Side-chain changes in a minibinder against phosphopantetheine adenylyltransferase

The starting design was a 63-residue minibinder that lay against phosphopantetheine adenylyltransferase, touching it with two helices and two strands. Nothing was measured; all structures and outcomes were computed predictions.

Target sequence: MVKVVLGGTFEYLHAGHSRLIDKAFLILKESGGGCVHIGLTSDEMAGKKNHAVSEYSVRKNELEKYTAALIEKNGLSKDCCFISKLDDPIGPAAAGDYDYIVVSPETRKGAEKINQIRRDSGLKEIRICEVDFVMADDKIPISSTRIYNGEIDKNGRVQR

Starting binder sequence: QLEPEAERMISLAIKKEGGREIYIVTYDDRGRLRRREFSTARDMVRAYRRVVRELARELRAQQ

In the binder's first helix, Pro4 rested on target His37 and Phe82, Glu7 hydrogen-bonded to target Tyr98, and Arg8 lay against target Ser84. In the first strand, Ala13 met target Asp88, while Ile14 made a backbone hydrogen bond to that residue and packed against target Ile90. Glu21, in the second strand, formed a salt bridge with target Lys113. The second helix set Arg42, Val45, Tyr48 and Arg49 against a target patch comprising Ala95, Asp97, Ser121 and Leu123. Each step altered the working design, meaning the best binder predicted up to that point.

Step 1 made the change Y48I, and the working design was predicted to remain by far the better binder. Binder Tyr48 had rested on target Ala95, whereas the variant could not be placed reliably. A shorter, branched side chain probably could not cover the surface reached by the aromatic ring.

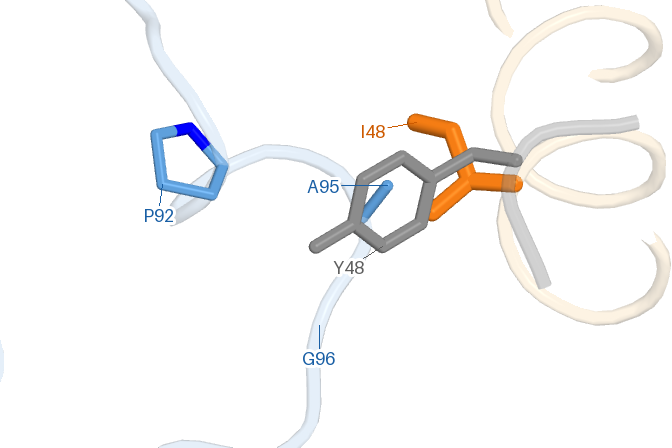
Y48I overlaid on the earlier pose, with the old side chain in gray, the new one in orange, and target Pro92, Ala95 and Gly96 in blue. Each close-up shows one of several predicted models, with close polar atoms joined by dashes; the discussion ignores those that don't recur across predictions.

With E21R in step 2, predicted binding was compromised. The binder's Glu21 had paired with target Lys113, and no dependable complex emerged with arginine. Reversing the charge likely turned an attraction into a repulsion.

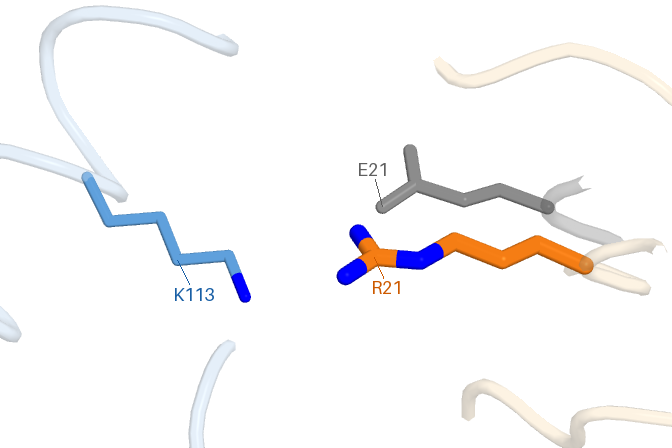
E21R beside target Lys113.

Given A13N and A41E in step 3, the binder was expected to bind far worse. Ala13 had sat against target Asp88, and Ala41 had grazed target Ile117 and Ser121. The variant had no clear placement. Either larger, polar side chain may have crowded the interface, but their effects were not separated.

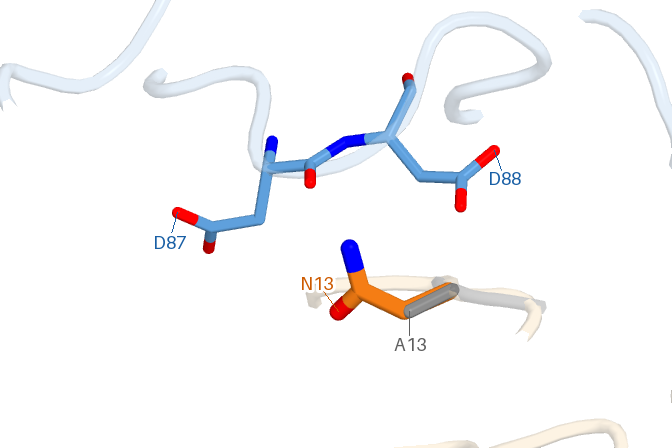
A13N overlaid on the earlier pose, near target Asp87 and Asp88.

For R8L in step 4, the prediction was greatly weakened binding relative to the working design. Arginine had lain along target Ser84, and leucine left the binder's position uncertain. A branched hydrocarbon may have been a poor partner for this polar part of the target strand.

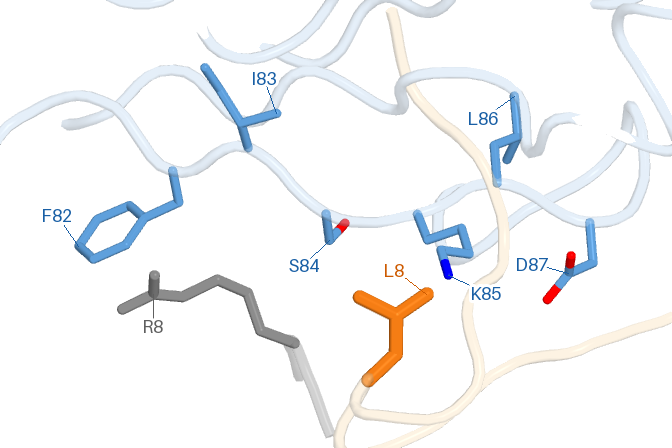
R8L overlaid on the earlier pose, along target Phe82 through Asp87.

Step 5 introduced R42G, leaving the working design as the better predicted binder. Arg42 had contacted target Ser121, and the variant found no convincing fit. Glycine removed the side chain and, being flexible, may also have loosened the binder's second helix.

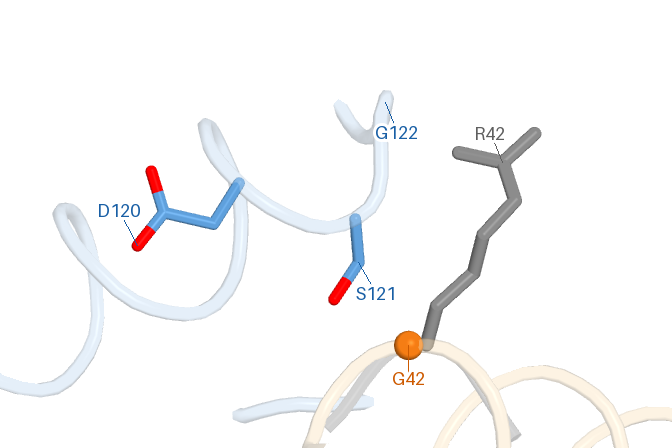
R42G near target Asp120, Ser121 and Gly122.

With L12K in step 6, modelled binding was severely compromised. Leu12 had only brushed target Asp88, Gly91, Pro92 and Ala95, yet the variant's placement was unreliable. Despite the nearby aspartate, much of this patch was nonpolar and probably offered little compensation for burying a charge.

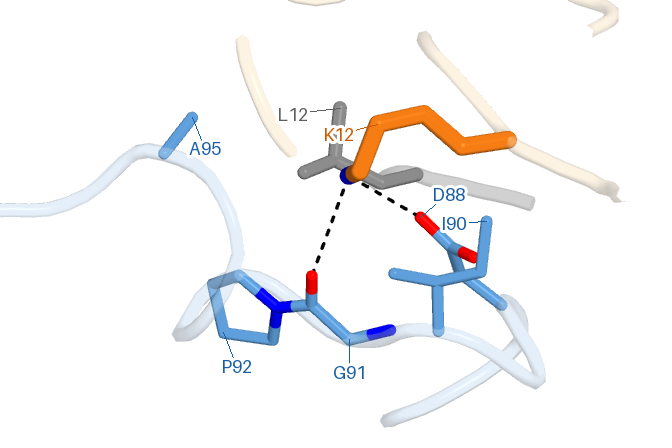
L12K among target Asp88, Ile90, Gly91, Pro92 and Ala95.

Carrying R8Y and R49A in step 7, the binder was predicted to bind much worse. Arg8 had touched target Ser84, while Arg49 had hydrogen-bonded to the backbone of target Ala95 and formed a salt bridge with target Asp97. No trustworthy complex resulted. Alanine could supply neither polar bond, although the tyrosine may also have contributed.

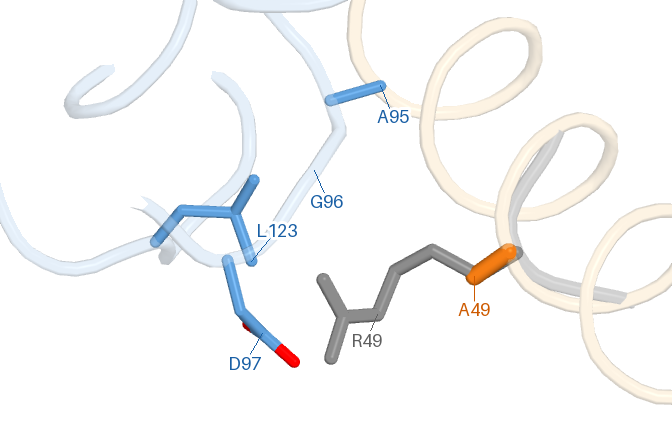
R49A overlaid on the earlier pose, with target Ala95, Gly96, Asp97 and Leu123.

For A41L and R49Q in step 8, computed binding was far weaker than that of the working design. The variant lacked a well-defined position. Glutamine had no charge with which to replace the bridge to target Asp97, and leucine may have been too bulky beside target Ile117 and Ser121. Either could have caused the loss.

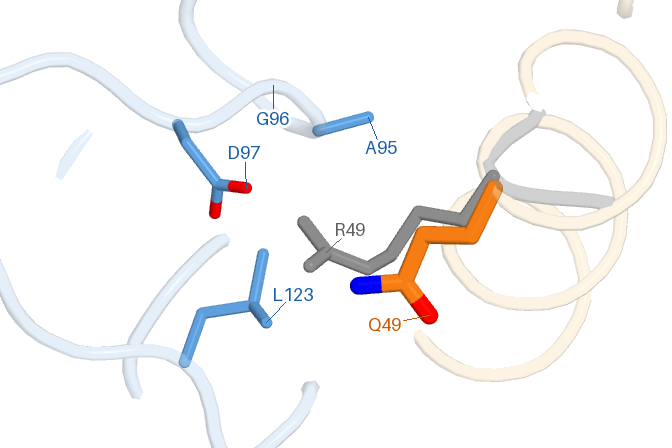
R49Q overlaid on the earlier pose, with target Ala95, Gly96, Asp97 and Leu123.

Step 9 combined R8F and I14R, and the working design remained much the better binder in the prediction. The former contacts with target Ser84, Asp88 and Ile90 gave way to an unresolved arrangement. Arginine probably suited the target's hydrophobic Ile90 less well than isoleucine had, but the simultaneous loss of binder Arg8 prevented a firm assignment.

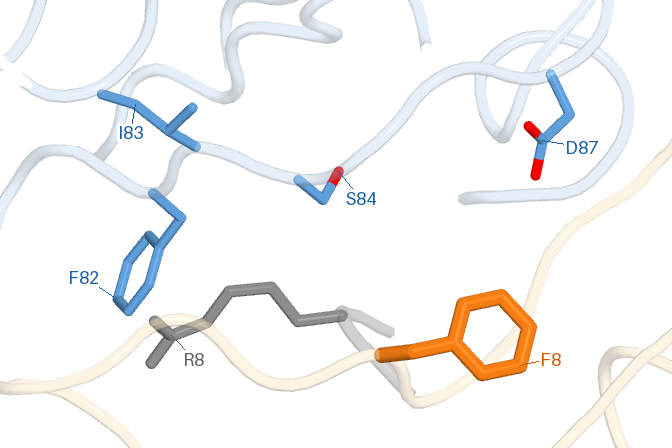
R8F overlaid on the earlier pose, near target Phe82, Ile83, Ser84 and Asp87.

With R8N and R46K in step 10, predicted binding was essentially untouched. Asn8 kept the contact with target Ser84, and binder position 46 had no consistent partner before or after. A smaller polar residue thus appeared tolerable at position 8, at least in this pairing. Neither change was kept, so the starting sequence remained the working design.

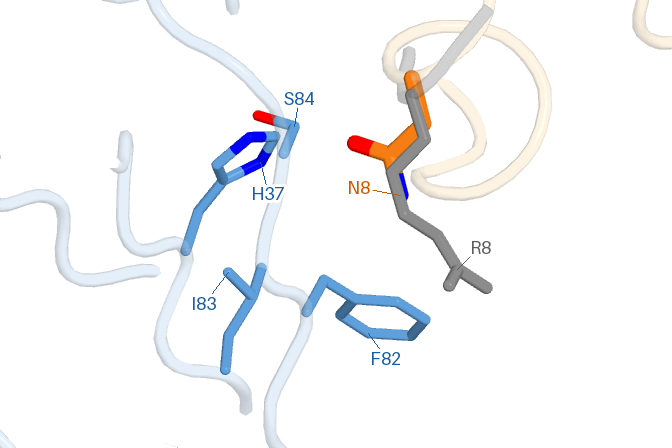
R8N near target His37, Phe82, Ile83 and Ser84.

Given P4H and A13G in step 11, the binder was expected to bind better. His4 retained proline's packing against target His37 and Phe82 and added a hydrogen bond to His37. Gly13 only skimmed target Asp88 and Ile90, while binder Tyr23 gained a contact with target Ile117 and binder Ala41 with target Asp120. The polar ring may have improved the local fit, or losing the methyl group may have let the binder settle differently. Both changes were carried forward.

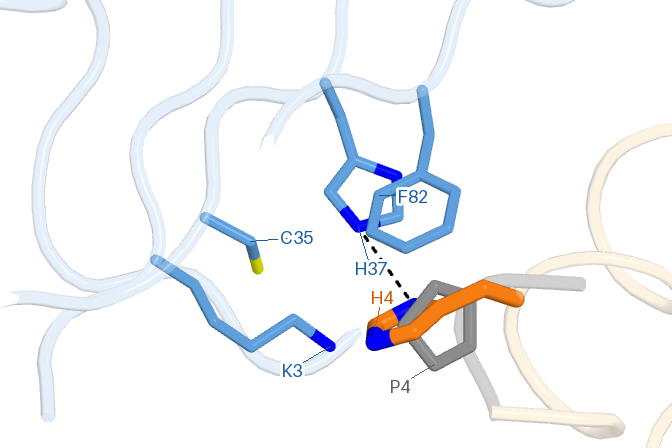
P4H beside target Lys3, Cys35, His37 and Phe82.

For E7D and R8Q in step 12, the prediction was weaker binding than the new working design. Glu7 by then only grazed target Lys3, His37 and Tyr98, and Asp7 grazed Tyr98 alone. Gln8 preserved a hydrogen bond that Arg8 now made to the backbone of target Ile83, but lost the packing against Ser84. The salt bridge from binder Arg49 to target Asp97 also disappeared, suggesting an effect that spread beyond the first helix.

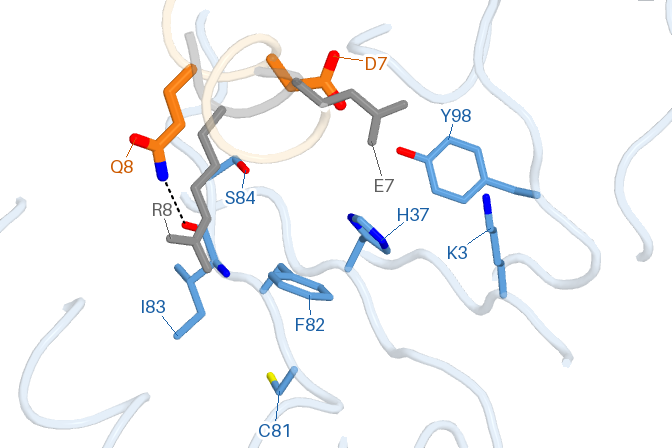
R8Q and E7D with target Lys3, His37, Ile83, Ser84 and Tyr98.

Step 13 paired H4M with R8Y, and the working design was predicted to be the better binder by a wide margin. Met4 still lay against target His37 and Phe82, and Tyr8 met target Phe82 and Ser84, but the hydrogen bonds to His37 and Ile83 were gone. Binder Ile14 also lost its backbone bond to target Asp88, and binder Tyr23 and Ala41 lost their recent contacts. Packing apparently did not make up for the missing polar interactions.

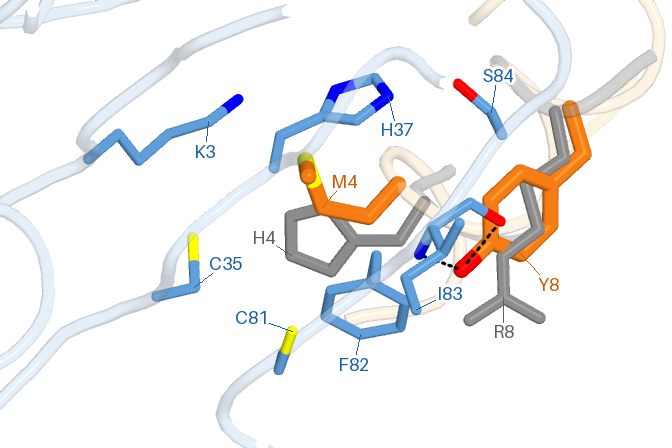
R8Y and H4M with target His37, Phe82, Ile83 and Ser84.

With E7K and E21L in step 14, computed binding was heavily compromised. No reliable arrangement was found. Leucine could not maintain the salt bridge to target Lys113, and binder Lys7 would have brought a positive charge near target Lys3, so both changes were plausible causes.

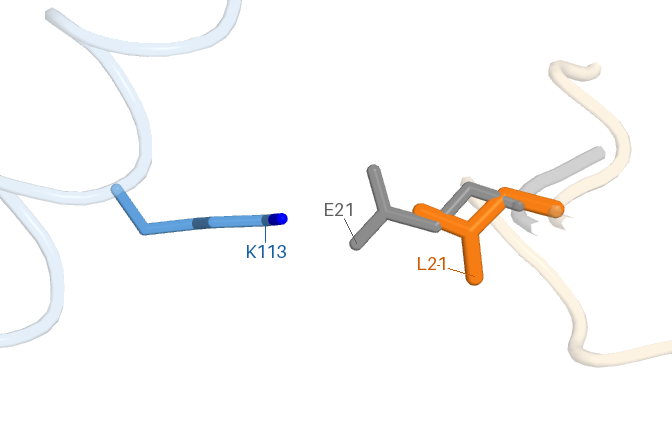
E21L overlaid on the earlier pose, beside target Lys113.

Carrying H4F and Y23V in step 15, the binder was predicted to bind far worse. Its position on the target became uncertain. Phenylalanine kept a ring but could not reproduce histidine's hydrogen bond to target His37, and valine was probably too short to reach target Ile117 as tyrosine had. Neither change was tested alone.

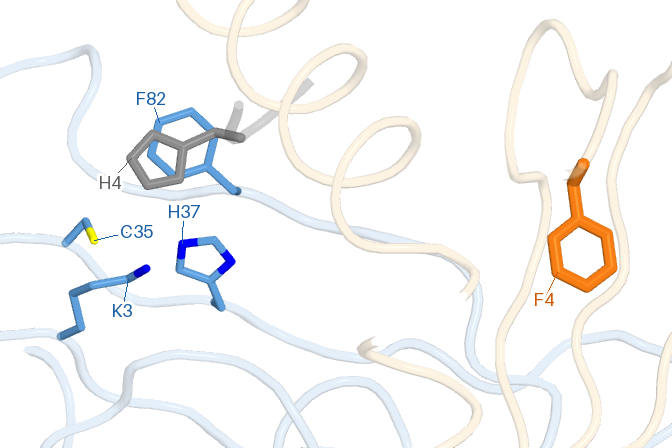
H4F overlaid on the earlier pose, with target Lys3, Cys35, His37 and Phe82.

For S11Q and L12A in step 16, the prediction was improved binding relative to the working design. Ser11 had hydrogen-bonded to target Asp87; the longer Gln11 bonded to the backbones of target Lys85 and Asp87 and packed against the latter. Leu12 had by then rested on target Ile90, Gly91 and Pro92, whereas Ala12 made only glancing contacts. Binder Tyr48 also reached target Pro92. Glutamine's reach and the room left by alanine may each have helped, and both changes were kept.

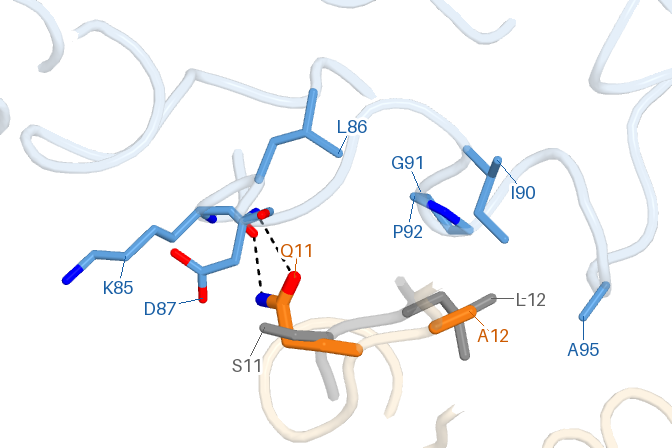
L12A and S11Q with target Lys85, Asp87, Ile90, Gly91 and Pro92.

Step 17 introduced E7L, and the variant was predicted to outperform the working design. Glu7 had come to lie against target His37, and Leu7 packed against both His37 and Phe82. A hydrophobic side chain probably suited these two rings better than a carboxylate did. Although binder Tyr48 lost its contact with target Pro92, the change was carried forward.

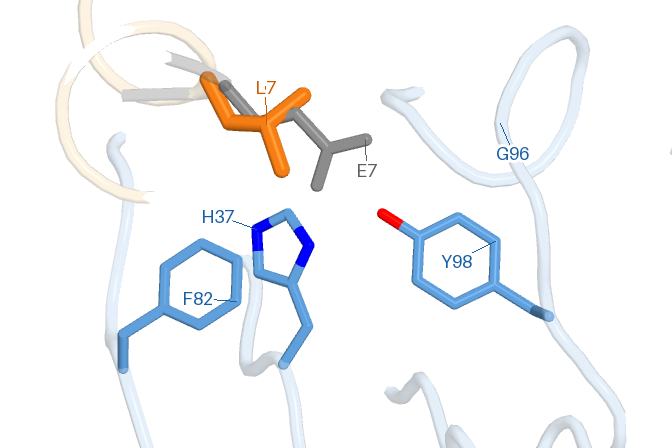
E7L near target His37, Phe82, Gly96 and Tyr98.

With L7R in step 18, modelled binding was severely compromised. Arg7 retained the contact with target Phe82 but not His37, and binder Arg8 no longer packed against target Ser84. This supported the inference that the aromatic patch preferred a nonpolar partner to a charged one.

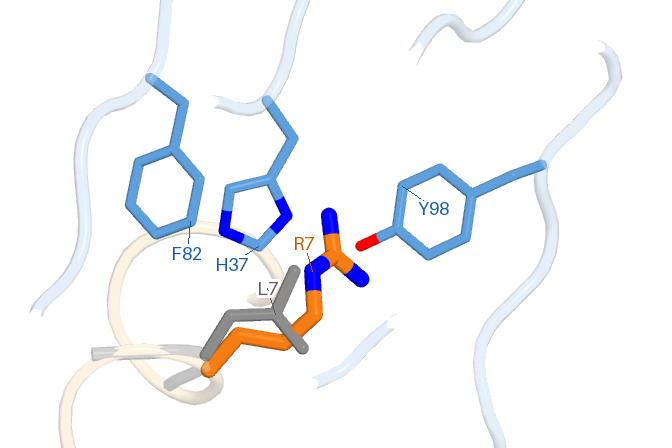
L7R near target His37, Phe82 and Tyr98.

Given A12Y in step 19, the binder was expected to bind much worse. Tyr12 packed against target Ile90, Gly91 and Ala94, where alanine had made little contact, and binder Arg42 and Tyr48 gained contacts with target Ser121 and Pro92, respectively. However, binder Gln11 lost its bonds to the target backbone, and binder Tyr23 left target Ile117. The large ring may have wedged the binder's strands out of position.

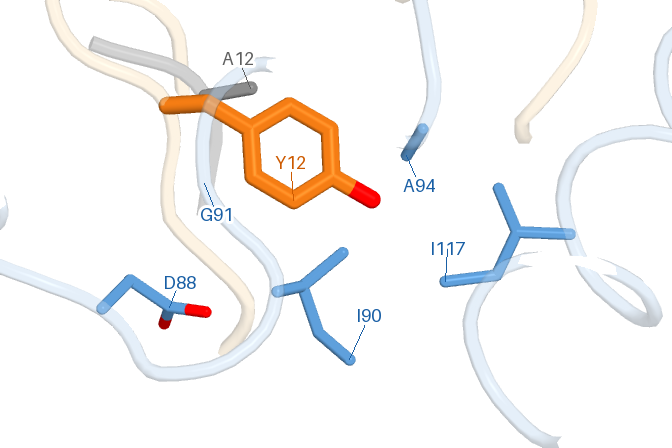
A12Y among target Asp88, Ile90, Gly91, Ala94 and Ile117.

The best design overall came from step 17 and carried P4H, E7L, S11Q, L12A and A13G. It was predicted to bind far better than the starting design, with a confidently modelled interface.

Final binder sequence: QLEHEALRMIQAGIKKEGGREIYIVTYDDRGRLRRREFSTARDMVRAYRRVVRELARELRAQQ

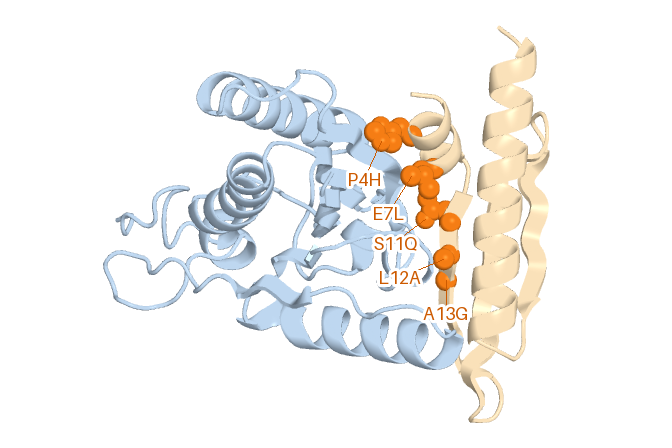
The whole final complex, with the target in pale blue, the binder in pale orange and side chains that differ from the start as orange spheres.

In the binder's first helix, the predictions favored leucine at position 7 against target His37 and Phe82, and histidine at position 4, although its hydrogen bond to His37 was absent from the final model, leaving packing against Phe82. Position 8 suited a polar residue, with arginine reaching target Ile83 and Ser84. Along the first strand, the favored combination was Gln11 bonding to the target backbone, small residues at 12 and 13, and Ile14 against target Asp88 and Ile90. The gains at positions 4 and 13, and at 11 and 12, were established only as pairs.

Elsewhere, the predictions favored keeping an acidic residue at binder position 21 for target Lys113, tyrosines at 23 and 48 for target Ile117 and Ala95, and arginine at 49 for target Ala95 and Asp97. The binder's small Ala41 and hydrophobic Val45 completed the interface near target Ser121. Support for positions 14, 23, 41 and 49 came only from paired changes, and 45 was never varied. The predictions argued against positive charge at 7, 12 or 21, leucine or aromatic rings at 8, a bulky ring at 12, glycine at 42 and isoleucine at 48.